Designing a minibinder against a peptidase M15C domain

The target was a peptidase M15C domain-containing protein from Phyllobacteriaceae: MSVADKVRALVERVAERQSVLPDPKRAKRVFPLLPPPLVLDPFEVKPVLIKETGYSQALAGIVDTEFIKTVRYGEQQYRADALGAHPIIIEFSTLLVRRMRALGVPMFPHSIWRGEAEQNAAYRRGTSDAQYPESPHNRGCAVDVIHSRKAWDLTARQWLLIGHVGKEIAASKGWKLVWGGDWRKKPTDEIGWDPAHWELASWRSHAMARLPPPVRATR

The starting design was a 91-residue minibinder: SPERRRRLMEILRRLLRDIRRQEREVEELIQIFLELERERQQERARRGRLTPEMMRFTPAEMLVMQELQEVQREIRENEALAFRAMQMLRQ

Predicted starting complex, target first:
Amino acid sequence: MSVADKVRALVERVAERQSVLPDPKRAKRVFPLLPPPLVLDPFEVKPVLIKETGYSQALAGIVDTEFIKTVRYGEQQYRADALGAHPIIIEFSTLLVRRMRALGVPMFPHSIWRGEAEQNAAYRRGTSDAQYPESPHNRGCAVDVIHSRKAWDLTARQWLLIGHVGKEIAASKGWKLVWGGDWRKKPTDEIGWDPAHWELASWRSHAMARLPPPVRATR
Amino acid sequence: SPERRRRLMEILRRLLRDIRRQEREVEELIQIFLELERERQQERARRGRLTPEMMRFTPAEMLVMQELQEVQREIRENEALAFRAMQMLRQ
């Protein structure tokens, strides 16, 4: 089936779905303060598999299975603005968070899309080297994934563990991602200067998605 | 009660089946998007210098992105419902 045929089939499927009126009674089944999203099958990876890779000490320092059960962990999963983000970035963020959760490590996407006001504020504070629109976050082509309790306060070995997991995900999917943990300022640095950050290698060739950022800061 | 437990197990099985189907949909839609993106990138390469309009997603890409975001939202809703069903089964 050609890509054009797949798109035509998708158009027909979307049109049929939109012709069905929602059941008003089902519309009231909103769960605004839901527990954290879980993978509900036995995909939970046992910590012993990580022990065999030499990261057991690093892993032990970032496990927090009790926090994973909290409402706050669930709320963190919706913190980042994903509207208009590149599909690979959204799916990569989801997979990394799930893989780390299976190891008992609570993480969440802190930033995906950043609008003009947010980006230029970060530039003025010195937390970003770029002005709008010169960051991959301004094109929905980057995500910062951080620890739910420790935020950025992880050791170099702990960040290297996370980077290893993310690189394995990207390799298994054939995705060309760049990790900020590889951006060493000195060759002797154990970790790069932006280890939460993941971006598409091709981000400069992408425009904004058709779902632009929320317009509450601009018109 | 045994009847309540049986109903919750049935709901949970249906939600998990739906989530698996939706995850396969996400994979399919990502592949369609990547094919469309590659075609757009090749056309831009032939033109040399790029304009902001040539960097935009095509209408077909945007349709696929919209459907992806909707399916991903539905997965999260089903995961939340399945999590609640599991918590009720522990009672």

The binder laid two helices and their connecting loop across the target. The site included a greasy helical face (Val3, Val7, Leu10, Val11), the stretch from His86 to Glu91, the basic residues Lys6, Arg17, Arg98 and Lys173, and a segment around His206. All structures and outcomes here were computed, so they are predictions and not measurements. Mutations always refer to the binder.

Step 1, Glu35→Ser + Leu36→Gln + Leu63→Ala, ranked far lower than the start. Glu35 had formed a salt bridge with target Lys6, while the leucines had covered the target's greasy helical face. The variant could not be placed reliably, perhaps because it gave up both charge pairing and hydrophobic cover.

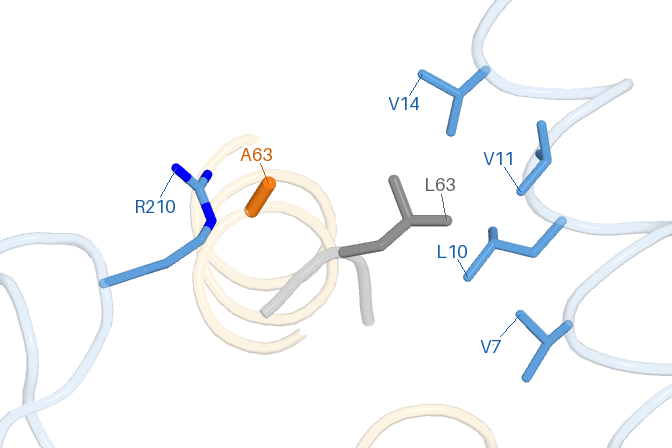
Leu63→Ala on the earlier pose near target Val7, Leu10 and Val11, with the old side chain gray, the new one orange and target residues blue. Only one of the repeated predictions is pictured each time, with dashes for its possible hydrogen bonds; the text goes by what most predictions agree on, which may be fewer bonds.

In step 2, Ile30→Arg + Leu63→Phe + Glu79→Gln decreased predicted affinity and left the binding mode uncertain. Ile30 had rested against target Glu91, and Glu79 had paired with target Arg98. Glutamine cannot supply that charge, and phenylalanine may fit poorly where leucine sat.

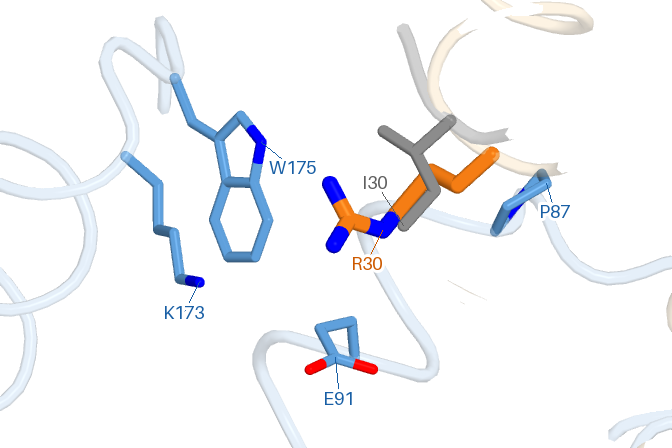
Ile30→Arg near target Pro87, Glu91 and Lys173.

Step 3, Gln72→Glu + Arg76→Met + Glu79→Arg, was disfavored by the calculation. Gln72 had only grazed target Ile90 and Glu91, and Arg76 had leaned on target Tyr78. No dependable pose emerged, but reversing the charge opposite target Arg98 plausibly turned attraction into repulsion.

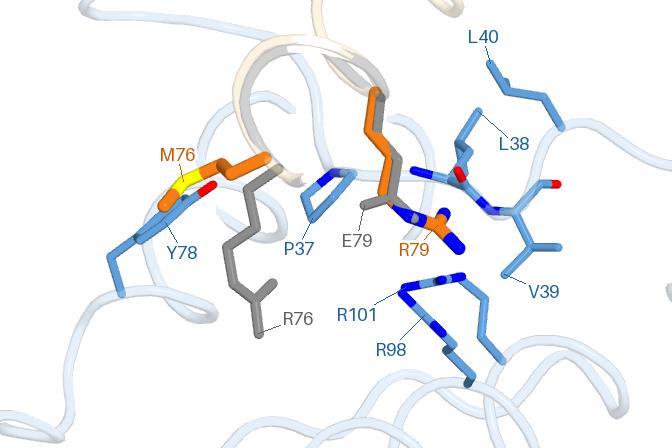
Glu79→Arg and Arg76→Met on the earlier pose, near target Tyr78, Arg98 and Arg101.

Leu34→Ala + Glu37→Asp, in step 4, was predicted to be harmful. Leu34 had touched target Ile88, and Glu37 had hydrogen bonded to target His86 and His206. The shorter replacements may not reach these partners, though the pose was too uncertain to tell.

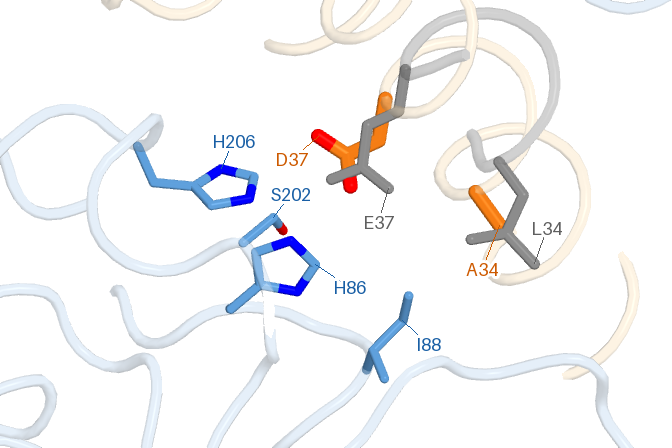
Glu37→Asp and Leu34→Ala near target His86, Ile88 and His206.

With Arg40→Lys + Met55→Phe + Ala82→Lys in step 5, predicted affinity fell sharply and no clear pose remained. Only Met55 had made steady contact, lying against target Ala207 and sharing a backbone hydrogen bond with it. A rigid ring might disturb that loop, although the other mutations cannot be excluded.

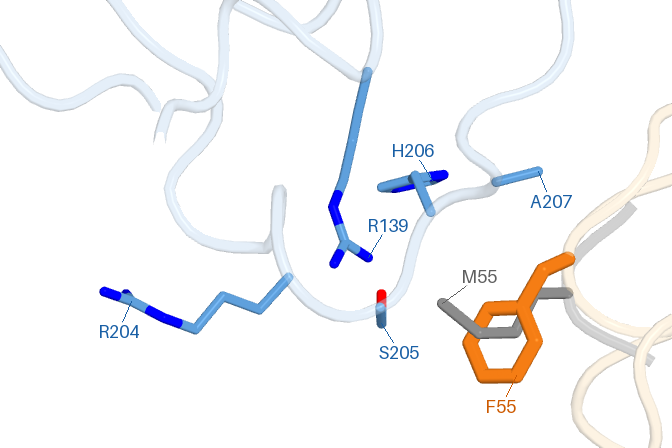
Met55→Phe near target Ser205, His206 and Ala207.

Step 6, Leu29→Phe + Leu36→Phe + Arg76→Gln, ranked lower, without a trustworthy pose. Leu29 had met target Leu10, and Leu36 target Val3 and Val7. Phenylalanine is also hydrophobic, so shape may matter here, but the change to Arg76 beside target Tyr78 could equally be responsible.

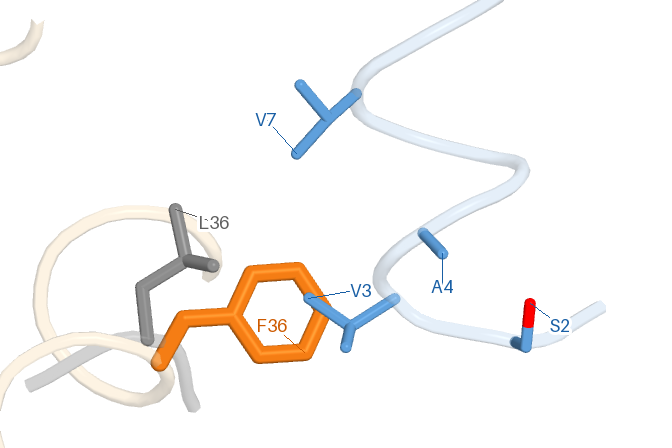
Leu36→Phe on the earlier pose, near target Val3 and Val7.

In step 7, the calculation strongly disfavored Ile32→Ala + Gln41→Val + Phe83→Leu. Ile32 and Phe83 had lain against target Lys6 and Leu38, respectively, and Gln41 had hydrogen bonded to target Ser205. Smaller side chains cover less surface and valine cannot make that bond, which may explain why the pose became unreliable.

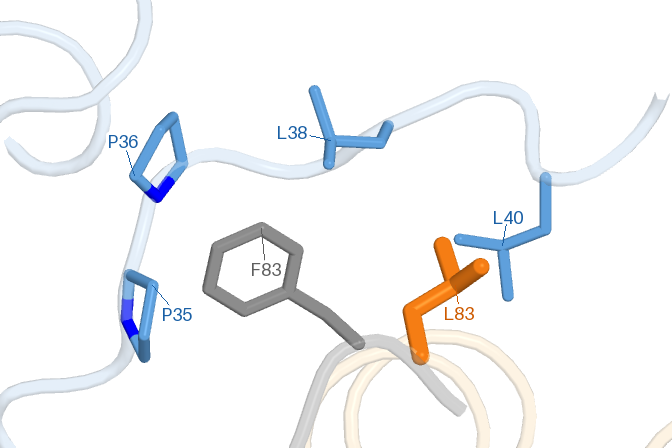
Phe83→Leu on the earlier pose, near target Pro36, Leu38 and Leu40.

Step 8, Met55→Ile + Met65→Ile + Glu79→Lys, brought a large decrease in predicted affinity and no convincing pose. The methionines had touched target Ala207 and Pro87, where branched isoleucine may fit less well. As in steps 2 and 3, target Arg98 also lost an acidic partner. The start remained the best design so far.

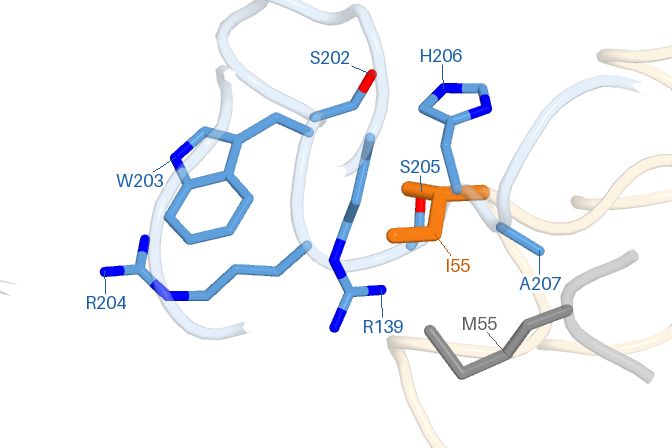
Met55→Ile on the earlier pose, near target Ser205, His206 and Ala207.

Arg14→Glu + Met65→Tyr, in step 9, increased predicted affinity. Arg14 had lacked a steady partner, whereas in the shifted pose Glu14 formed a salt bridge with target Arg29. Met65 had touched only target Pro87, but Tyr65 also lay against target Gly84, Ala85 and Ile90 and hydrogen bonded to the backbone of Gly84 and Ala85. Tyrosine's broad ring and polar tip seem suited to this exposed backbone, though either mutation could account for the gain. Both were carried forward.

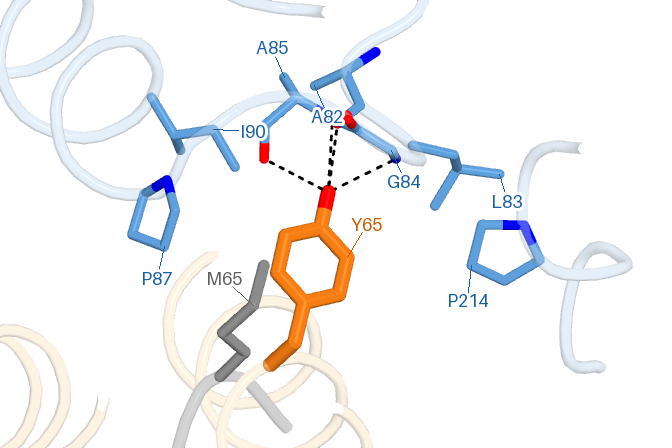
Met65→Tyr near target Gly84, Ala85, Pro87 and Ile90.

Step 10, Leu50→Gly + Gln91→Lys, was predicted to be harmless, ranking about level with the best design so far. Neither position held steady contact before or after, and a shift in pose traded contacts elsewhere. The pair was not kept.

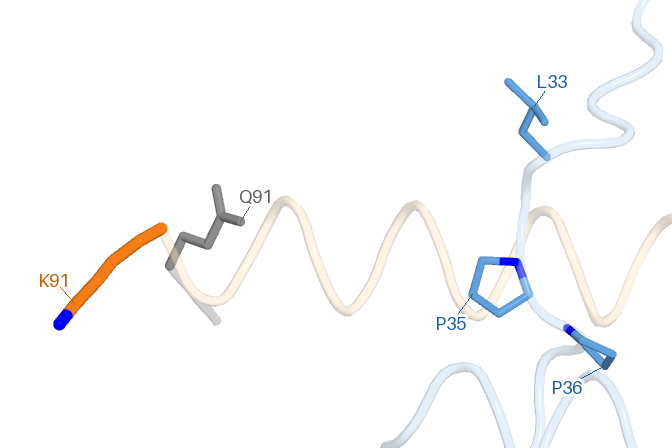
Gln91→Lys with target Leu33, Pro35 and Pro36.

In step 11, Ile30→Ser + Met86→Ala ranked lower. Serine only brushed target Pro87 and Glu91, where Ile30 had rested on Glu91, and alanine lost the methionine's contact with target Pro42 and Phe43. The pose also moved, taking binder Tyr65 off target Pro87. Reduced packing is a plausible cause.

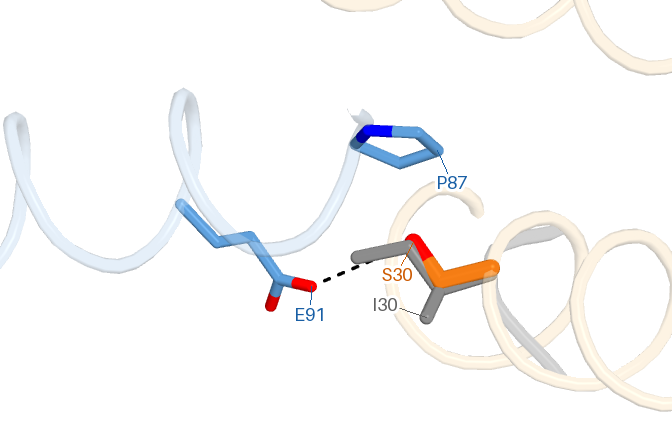
Ile30→Ser near target Pro87 and Glu91.

Step 12, Leu8→Lys + Glu23→Phe + Phe33→Val, was predicted to be very harmful. Leu8 had touched target Phe31, Phe33 had covered target Pro87, and Glu23 had paired with target Arg98. With the pose unresolved, one can only infer that losing the acid, the hydrophobic contacts or both was costly.

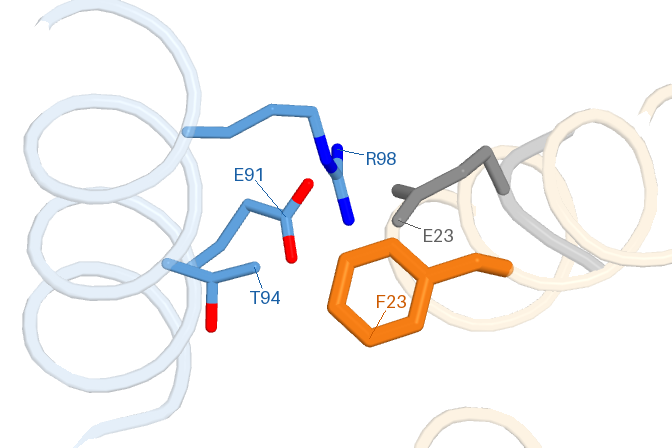
Glu23→Phe on the earlier pose, near target Glu91, Thr94 and Arg98.

The calculation favored Arg17→Glu + Phe57→Tyr + Glu70→Arg in step 13, and this became the best design so far. Binder position 17 had no steady partner either way. The ring at 57 moved from target Met208 to Ala207, while Arg70, unlike the unengaged glutamate, lay against target Arg17 despite their like charges. These contacts do not clearly explain the gain. The shifted pose did, however, pair binder Asp18 with target Arg29, perhaps helped by the extra negative charge next door.

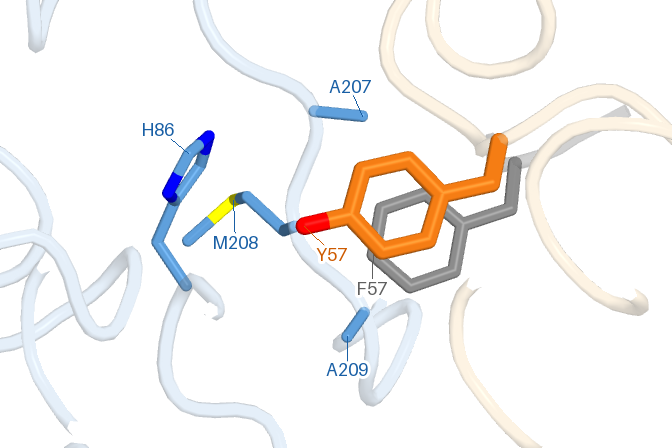
Phe57→Tyr near target Ala207, Met208 and Ala209.

Predicted affinity decreased in step 14, with Gln72→Tyr + Leu81→Glu + Met86→Arg. Tyr72 kept the contact with target Ile90 and added a hydrogen bond to target Glu91, and the previously unengaged position 86 reached target Pro42. But Glu81 lost the leucine's contact with target Phe31, and binder Val26 and Ile30 lost packing as the pose moved. Those losses may have outweighed the additions.

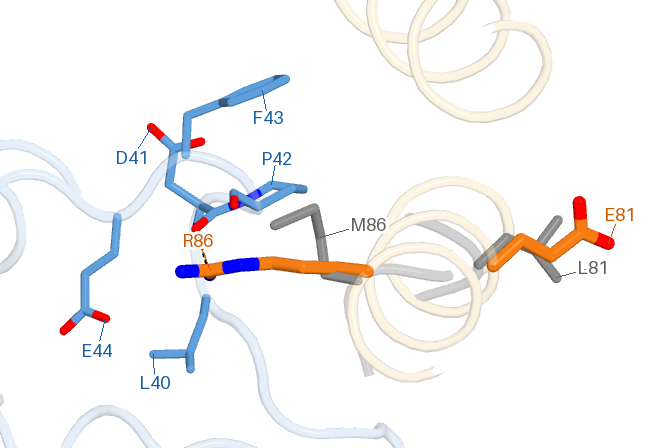
Met86→Arg and Leu81→Glu near target Leu40, Pro42 and Phe43, with the old binder laid onto the new pose.

Step 15, Glu23→Asp + Leu50→Gly + Ala85→Val, was predicted to be helpful, and all three mutations were kept. The shorter Asp23 preserved the salt bridge to target Arg98 without sitting close to target Glu91, probably easing repulsion. Val85 reached target Phe31, which alanine had not, while Gly50 stayed out of contact. In the adjusted pose, binder Gln69 also hydrogen bonded to the backbone of target Ala85, and binder Ala80 met target Tyr78. No single mutation can be credited.

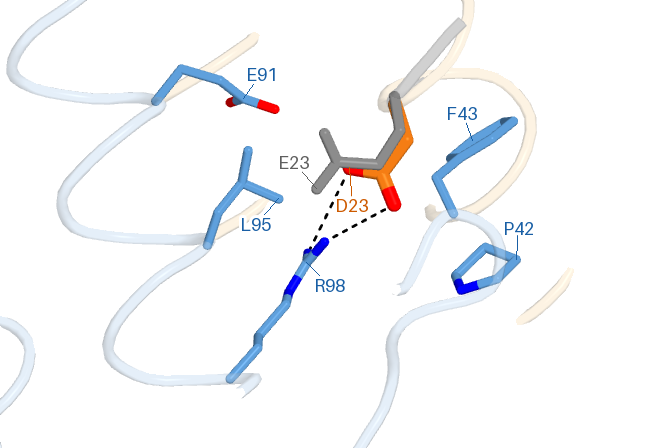
Glu23→Asp near target Glu91, Leu95 and Arg98.

In step 16, Ile11→Glu + Leu15→Tyr + Leu63→Val ranked lower. Glu11 gained a salt bridge with target Arg29, and Tyr15 bonded to the backbone of that arginine, where the old residues had made little or no contact. However, Val63 touched target Leu10 instead of Val11, binder Asp23 drew near target Glu91, and the new contacts of binder Gln69 and Ala80 disappeared. Added polar bonds apparently did not compensate for the altered fit.

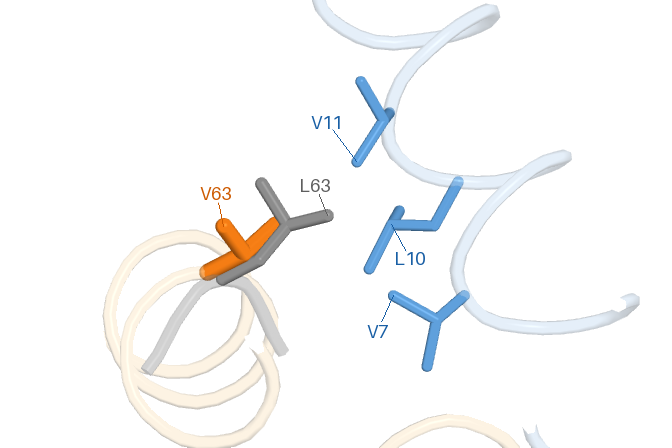
Leu63→Val near target Val7, Leu10 and Val11.

The best design overall came from step 15 and combined the mutations of steps 9, 13 and 15. It ranked far higher than the start and had a confidently predicted interface: SPERRRRLMEILRELLEDIRRQDREVEELIQIFLELERERQQERARRGRGTPEMMRYTPAEMLVYQELQRVQREIRENEALAFRVMQMLRQ

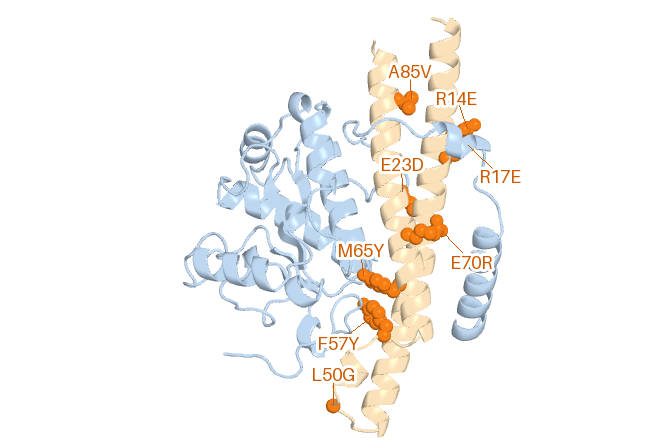
The final complex, with the target pale blue, the binder pale orange and side chains that differ from the start as orange spheres.

What the predictions favor must be inferred from grouped mutations. They favor aliphatic cover for the target's Val3, Val7, Leu10 and Val11, supplied by binder Leu29, Leu36, Ala60, Leu63 and Val64. Every variant replacing Leu63 ranked lower, whether the new side chain was smaller or larger. Around target Pro87 and Ile88, they favor substantial hydrophobic residues at binder positions 30, 33, 34 and 68, with a tyrosine at 65 that can also bond to the target backbone. Binder Leu81 and Val85 cover target Phe31, while Met55 and Tyr57 hold the loop against target residues 207 to 209.

The calculations also favor acids opposite the target's basic residues: binder Glu14 and Asp18 for Arg29, Asp23 and Glu79 for Arg98, Glu27 for Lys173, Glu35 for Lys6 and Glu67 for Arg17. They argue against neutral or positive residues at binder position 79, shrinking the hydrophobic contacts, crowding target Glu91 with acids, and adding polar bonds at the expense of existing packing.